# Variants of a minibinder against the NrdR ATP-cone domain

The target is the ATP-cone domain of the transcriptional repressor NrdR from Fusobacterium nucleatum subsp. nucleatum.

Target sequence: IYVVKKDNRRVKYDREKLLRGLTFATAKRNVSREELDKIITDIERSLQNSLISEISSKDLGEKVLEKLRELDQVAYVRFASVYKEFDDIKS

Starting binder sequence: FLREFVLFNKKEWIKRNGPNIDSKALALEAARMFAGMAAFFGDLEEVKVHLRNALKEIKKEVEKNPEEYTGFTEKDIDEVFDQVVKLIQ

Predicted starting complex, target first:
Amino acid sequence: IYVVKKDNRRVKYDREKLLRGLTFATAKRNVSREELDKIITDIERSLQNSLISEISSKDLGEKVLEKLRELDQVAYVRFASVYKEFDDIKS
Amino acid sequence: FLREFVLFNKKEWIKRNGPNIDSKALALEAARMFAGMAAFFGDLEEVKVHLRNALKEIKKEVEKNPEEYTGFTEKDIDEVFDQVVKLIQ
Repeated sequence: IYVVKKDNRRVKYDREKLLRGLTFATAKRNVSREELDKIITDIERSLQNSLISEISSKDLGEKVLEKLRELDQVAYVRFASVYKEFDDIKS
Repeated sequence: FLREFVLFNKKEWIKRNGPNIDSKALALEAARMFAGMAAFFGDLEEVKVHLRNALKEIKKEVEKNPEEYTGFTEKDIDEVFDQVVKLIQ
């Protein structure tokens, strides 16, 4: 499965990169590694069930934000702020 | 936006550490979080650009509120930038 960047580059999906990002977003929060692994697994399962070979980084980011919003509001705001920086036409 | 990211991380810092803010420590903490998450959305060169801009925004915030912070110089920006880039390479 591939992630399509804003410049149309296709990058292979990397679970470790996503896990690292979530780990930083939840830094010093009461969120377990198991909870992070579950979010990633749920997203991967959703993508596999949809039979999608490619997803935009925007759409992938939105899926992650949806899961974080349920998990921890601080982590959600942190991740959303960074997502906005890279996706927003204002930046 | 970058200003809001800095202000949000400042609030979380104060909750954990109290109102006396070590500017370099805050900048390093915020920059590590930013760069780690940013690597998910962009490549290394994009992350470097946004990281330096975020550090400049932190410096501006420190300059607006000198009573709350220790000093934060361009040298401090360079040091934090270099440390964080090494972490994400």

All structures and binding outcomes here are computed, and none is measured.

## 1. Positions 33 and 37

The starting binder, the initial reference, receives M to I at positions 33 and 37 in helix 2. M33 contacts target R78, and M37 contacts target G21, A25, R78, F79 and V82. Predicted binding is stronger than that of the reference. The isoleucines keep all these partners except G21. Their stiffer, branched side chains may suit this largely nonpolar surface, although neither edit is tested alone. Both are carried forward.

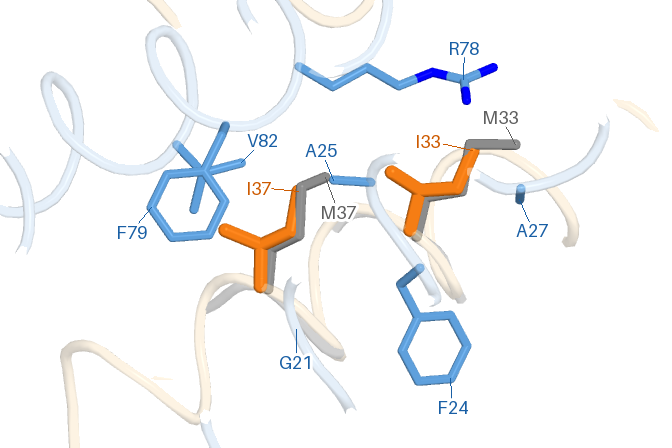
M to I at positions 33 and 37 near target A25, R78, F79 and V82, with old side chains gray, new ones orange and target residues blue. The close-ups each come from a single predicted structure, whose polar contacts are dashed; the discussion ignores those that don't recur across predictions.

## 2. Position 32

The edit is R to T at position 32, where the arginine grazes target F24. Against the reference, this mutant roughly ties on predicted affinity. T32 rests against F24, and binder I33 and F41 gain contacts with target A27 and V82, respectively. These additions apparently contribute little, and the reference stands.

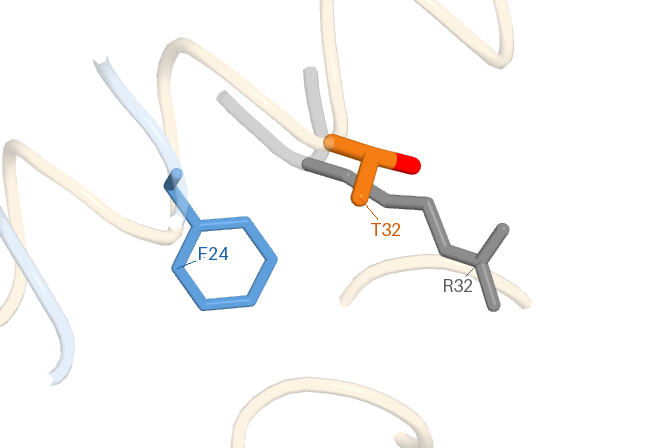
R to T at position 32, beside target F24.

## 3. Positions 2 and 87

This mutant combines L to R at position 2 with L to F at position 87. L2 lies against target E85, and L87 forms a backbone hydrogen bond with target R20. The pair amounts to a predicted downgrade to binding and is dropped. F87 keeps the bond and reaches target F24, but R2 only brushes E85 despite their opposite charges. Lost leucine packing may outweigh the added aromatic contact.

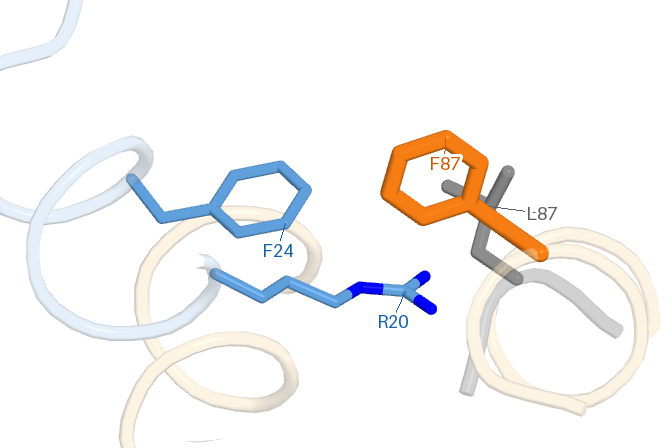
L to F at position 87, with target R20 and F24.

## 4. Positions 5 and 40

The edits are F to N at position 5 and F to M at position 40. F5 contacts target R78, S81 and V82, while F40 contacts target L18, L60 and F79 and makes a backbone hydrogen bond to K5. If both are made, the binder is expected to bind far worse. The mutant cannot be placed reliably on the target, so its contacts are unknown. Removing aromatic bulk from two patches is a likely cause, and neither edit is kept.

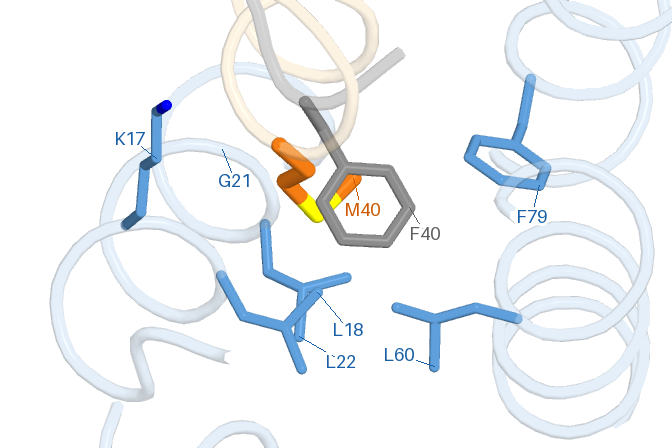
F to M at position 40, with target K17, L18, L60 and F79.

## 5. Position 37

The edit I to T at position 37 replaces a side chain seated against target A25, R78, F79 and V82. Modelled binding is weaker than that of the reference. T37 retains only F79 and V82. Threonine is also branched, but is smaller and polar, so it probably underfills this hydrophobic site. I37 stays.

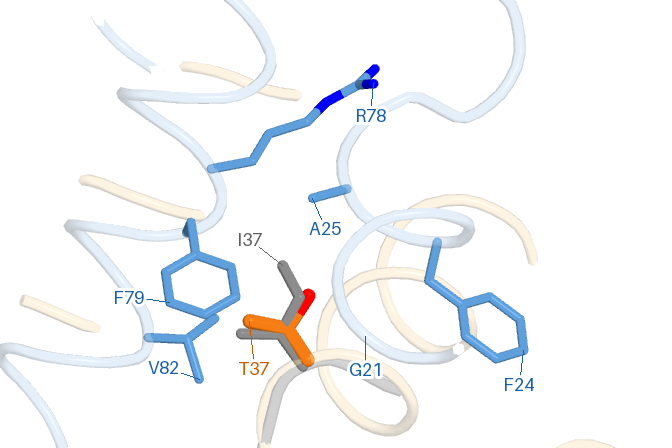
I to T at position 37, among target A25, R78, F79 and V82.

## 6. Position 88

In helix 4, I to R at position 88 alters a residue in marginal contact with target R20. The mutant is about level with the reference on computed affinity. R88 finds no lasting partner on the target, suggesting that this side chain matters little to the interface. The edit is not retained.

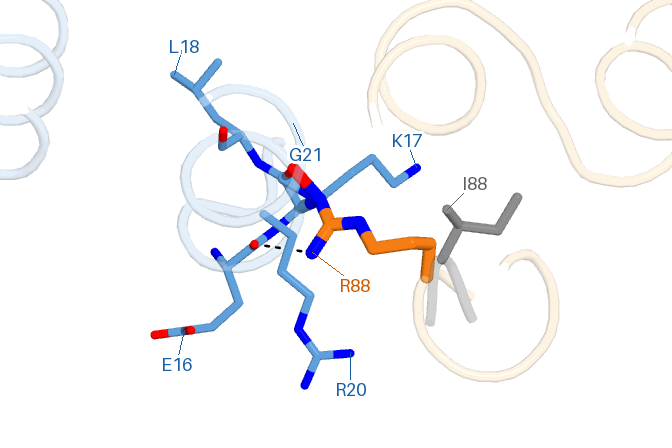
I to R at position 88 near target K17 and R20, with the old binder superposed on the new pose.

## 7. Positions 29, 38 and 41

Helix 2 receives E to D at position 29, A to L at position 38 and F to D at position 41. E29 skims target R78, and A38 contacts target F86. F41 lies against target G61, F79, Y83 and F86, with a backbone hydrogen bond to K5. The combination is a large predicted downgrade to binding and is discarded. No dependable bound arrangement emerges. A carboxylate among aromatic rings is a plausible cause, though the edits are not separated here.

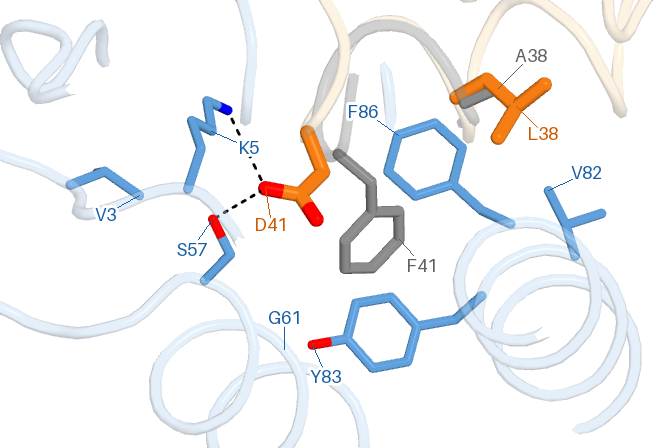
F to D at position 41 and A to L at position 38, with target K5, V82, Y83 and F86.

## 8. Positions 29, 39 and 43

The edits are E to K at position 29, A to V at position 39 and D to H at position 43. E29 and A39 lightly touch target R78 and K17, respectively, and loop residue D43 forms a salt bridge with target R9. With these edits, the binder is predicted to bind worse. K29 sits near target K28, V39 has no stable contact, and H43 hydrogen-bonds to and rests on R9. Binder N9 also loses its hydrogen bond to target R78. Removing negative charge opposite these basic target residues may be the cost. The reference is unchanged.

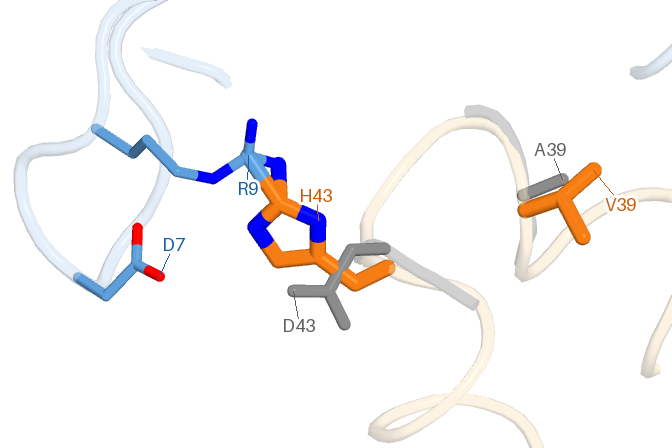
D to H at position 43 and A to V at position 39, with target D7 and R9.

## 9. Positions 8, 32 and 64

This mutant carries F to L at position 8, R to T at position 32 and K to E at position 64. F8 contacts target V74, V77 and R78, R32 grazes target F24, and K64 has no consistent target partner. Predicted binding is stronger than that of the reference, and all three edits are carried forward. L8 keeps the same partners, T32 settles against F24, and E64 remains unengaged. Binder E4, I33 and F40 gain target V77, A27 and K17, respectively. Since T32 alone is neutral, a better fit of leucine or a more negative overall charge may contribute, but neither is isolated.

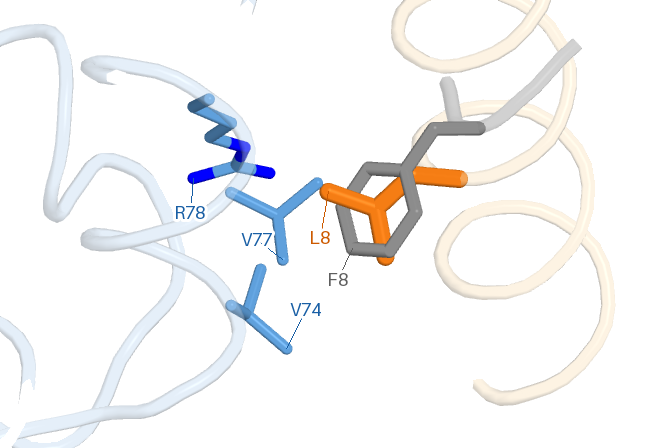
F to L at position 8, with target V74, V77 and R78.

## 10. Position 33

The edit is I to A at position 33, where the isoleucine contacts target A27 and R78. Against the reference, the mutant loses heavily on predicted affinity. A33 gives up both partners and only brushes target F24, while binder F40 and F41 lose target K17 and V82, respectively. Bulk here probably helps seat helix 2, and I33 stays.

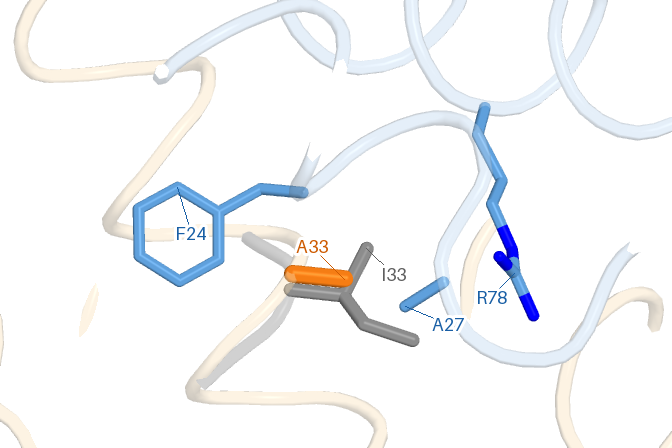
I to A at position 33, with target F24, A27 and R78.

## 11. Positions 43 and 50

Here D to E at position 43 accompanies H to D at position 50. In this reference, D43 just reaches target R9, and H50 in helix 3 lies against target E85 and F86. The pair is a modelled downgrade to binding and is not kept. E43 forms a salt bridge with R9, but D50 contacts only F86. An acidic side chain near target E85 may cost more than the bridge returns.

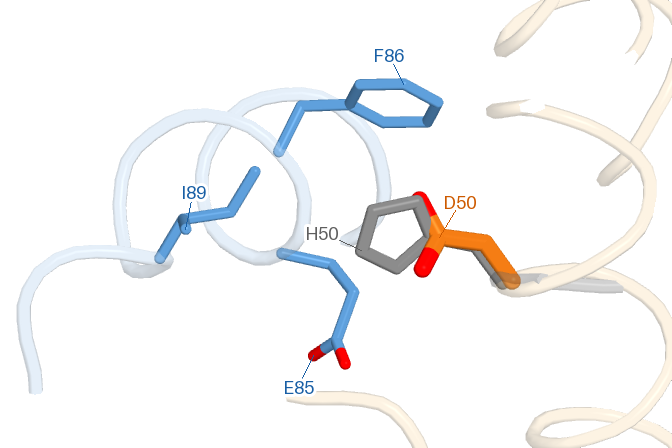
H to D at position 50, with target E85, F86 and I89.

## 12. Position 8

The edit L to V at position 8 shortens a helix 1 side chain touching target V74, V77 and R78. If it is made, the binder is expected to bind about equally well. V8 loses R78, and binder E4 and F5 lose target V77 and S81, respectively. V8 still meets both target valines, which may be sufficient. The reference keeps L8.

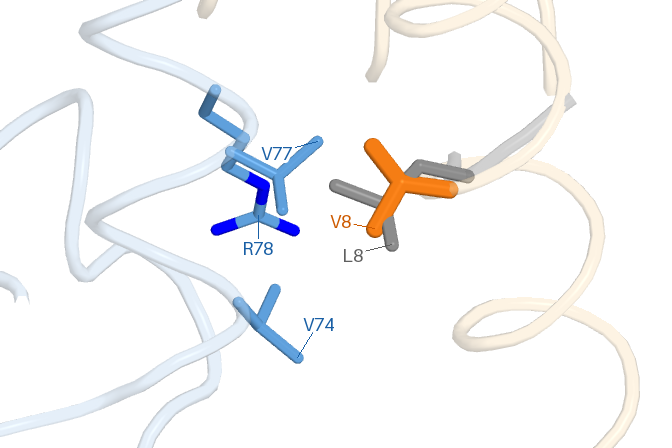
L to V at position 8, with target V74, V77 and R78.

## 13. Positions 8 and 46

This mutant pairs L to V at position 8 with E to D at position 46. L8 contacts target V74, V77 and R78, while E46 skims target R9 and F86. Computed binding is on par with that of the reference. V8 again keeps the valines, D46 grazes only F86, and binder K15 approaches the similarly charged target R29. Shortening the peripheral acid seems to matter little. Neither edit is adopted.

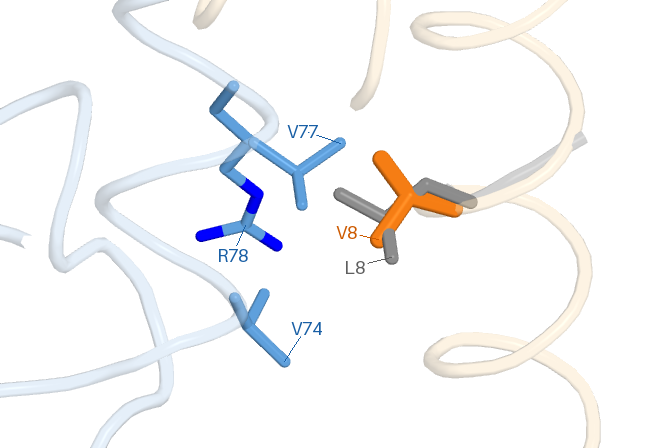
L to V at position 8, beside target V74, V77 and R78.

## 14. Position 59

The edit is K to L at position 59, a helix 3 residue without persistent target contact. Against the reference, the mutant essentially ties on predicted affinity. L59 is equally uninvolved in the interface, which probably explains the result. K59 remains.

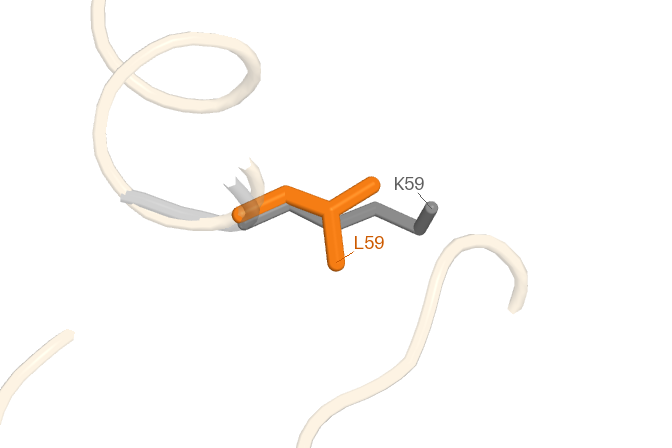
K to L at position 59, with no target residue near enough to show.

## 15. Position 47

The edit V to H at position 47 replaces a residue lightly touching target F86. It is a predicted downgrade to binding and is dropped. H47 sits against F86, and binder D43 gains a salt bridge to target R9. The backbone hydrogen bond with target R20 shifts from binder L87 to I88, which also meets target F24. These contacts do not explain the loss.

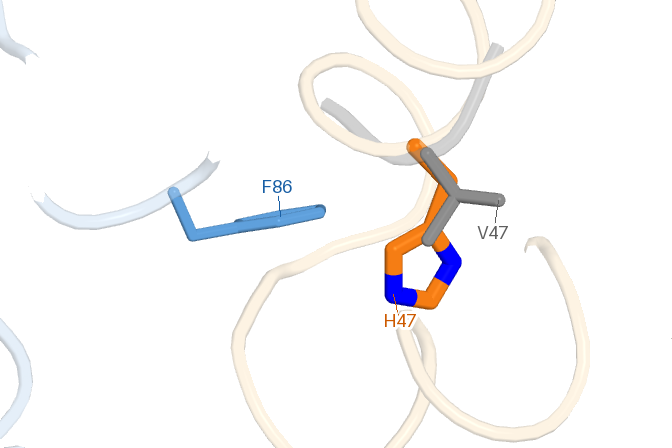
V to H at position 47, beside target F86.

## 16. Positions 41 and 42

The edits are F to E at position 41 and G to A at position 42. F41 contacts target F79, V82, Y83 and F86, and G42 grazes F86. If both are made, the binder is predicted to bind worse. E41 hydrogen-bonds to target S57 but keeps only F86 of its former partners, and A42 also meets F86. The polar bond probably fails to replace the aromatic packing, although losing a loop glycine could also matter. The reference stands.

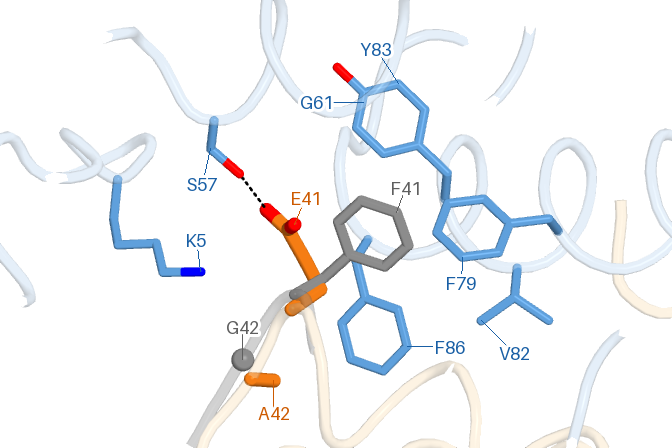
F to E at position 41 and G to A at position 42, with target S57, F79, Y83 and F86.

## 17. Position 38

The single edit A to L at position 38 enlarges a residue contacting target F86. Predicted binding is stronger than that of the reference, and the edit is carried forward. L38 spans target V82 and F86, probably filling hydrophobic space that alanine leaves open. Binder F1 and F34 gain target E85, while binder F5, F41 and H50 lose target S81, V82 and E85, respectively. This result suggests that the loss in mutant 7 involves its other edits.

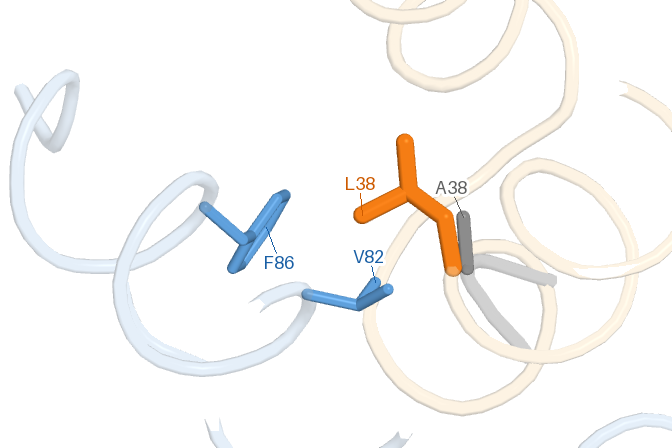
A to L at position 38, with target V82 and F86.

## 18. Positions 2, 38 and 41

This mutant has L to I at positions 2 and 38, plus F to E at position 41. L2 contacts target E85, L38 target V82 and F86, and F41 target F79, Y83 and F86. Against the reference, it loses by a wide margin on modelled affinity and is discarded. Both isoleucines keep the leucines' partners. E41 gains a salt bridge to target K5 and hydrogen bonds to S57 and Y83 but leaves F79, and binder F40 loses target L60. Charge in this aromatic site is again a likely liability, though the isoleucines may contribute.

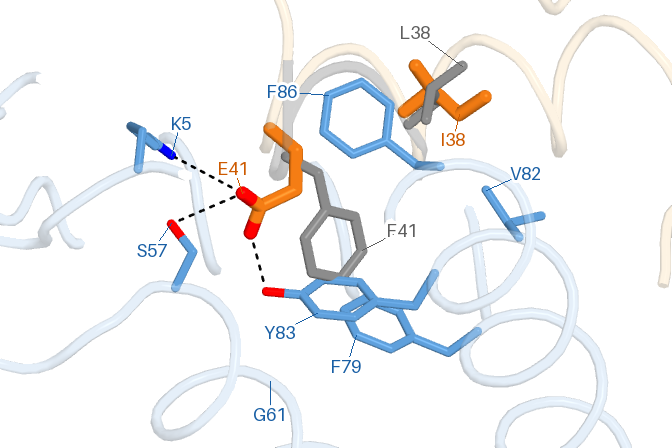
F to E at position 41 and L to I at position 38, with target K5, S57, V82, Y83 and F86.

## 19. Positions 5, 41 and 50

The edits are F to W at position 5, F to Y at position 41 and H to M at position 50. F5 contacts target R78 and V82, F41 target F79, Y83 and F86, and H50 target F86 and I89. Together they are a large predicted downgrade to binding and are not kept. Y41 and M50 retain those partners and add target G61 and E85, respectively. W5 has no stable contact, and the hydrogen bonds from binder N9 to target R78 and binder I88 to target R20 disappear. Tryptophan may be too bulky here, but the other edits cannot be excluded as causes.

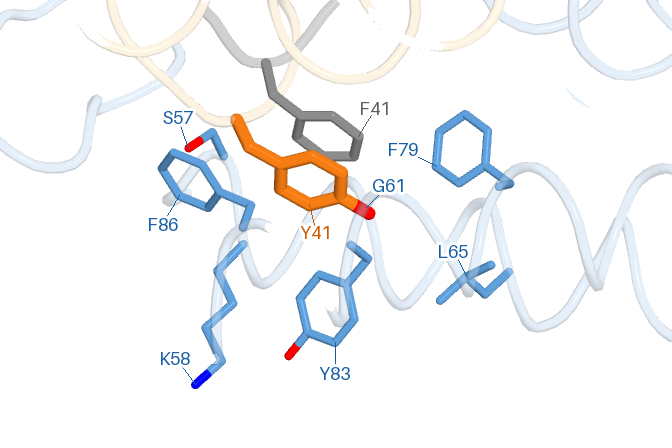
F to Y at position 41, with target G61, F79, Y83 and F86.

## Design and target preferences

The best design is mutant 17, which is predicted to bind far better than the start. It carries L8, T32, I33, I37, L38 and E64.

Final binder sequence: FLREFVLLNKKEWIKRNGPNIDSKALALEAATIFAGILAFFGDLEEVKVHLRNALKEIKKEVEENPEEYTGFTEKDIDEVFDQVVKLIQ

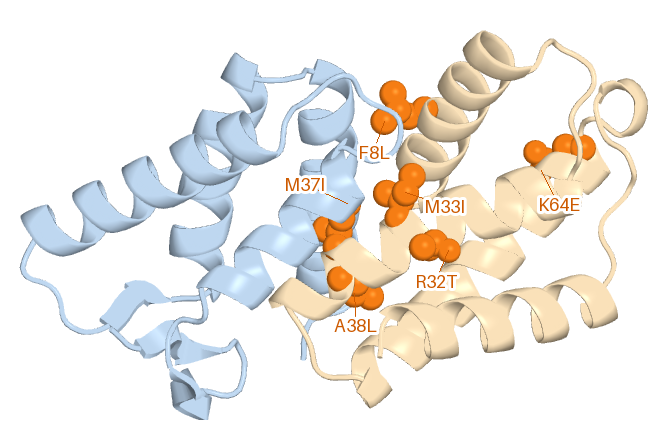
The whole final complex, with the target pale blue, the binder pale orange and side chains that differ from the start as orange spheres.

The predictions favor a hydrophobic face on binder helix 2. Isoleucine suits position 33, against target A27 and R78, and position 37, against target F24, A25, R78, F79 and V82. Leucine at 38 covers target V82 and F86. Binder F40 lies against target L18, L60 and F79, and binder F41 against target F79, Y83 and F86. Helix 1 adds F5 and a medium aliphatic residue, leucine or valine, at position 8. Every mutant replacing F5, F40 or F41 fares worse, although each also carries other edits.

Around this core, the modelled interface pairs binder N9 with target R78, binder E12 with target R29, and the end of helix 4 with target R20. Binder positions 32, 46, 59 and 88 tolerate the replacements tried.

The predictions disfavor alanine at binder position 33, threonine at 37 and histidine at 47. With less certainty, they also disfavor acids at 41 or 50, asparagine or tryptophan at 5, and loss of negative charge near target R9 and K28. Overall, they favor well-fitted nonpolar side chains in the core over added polar bonds that come at the expense of packing.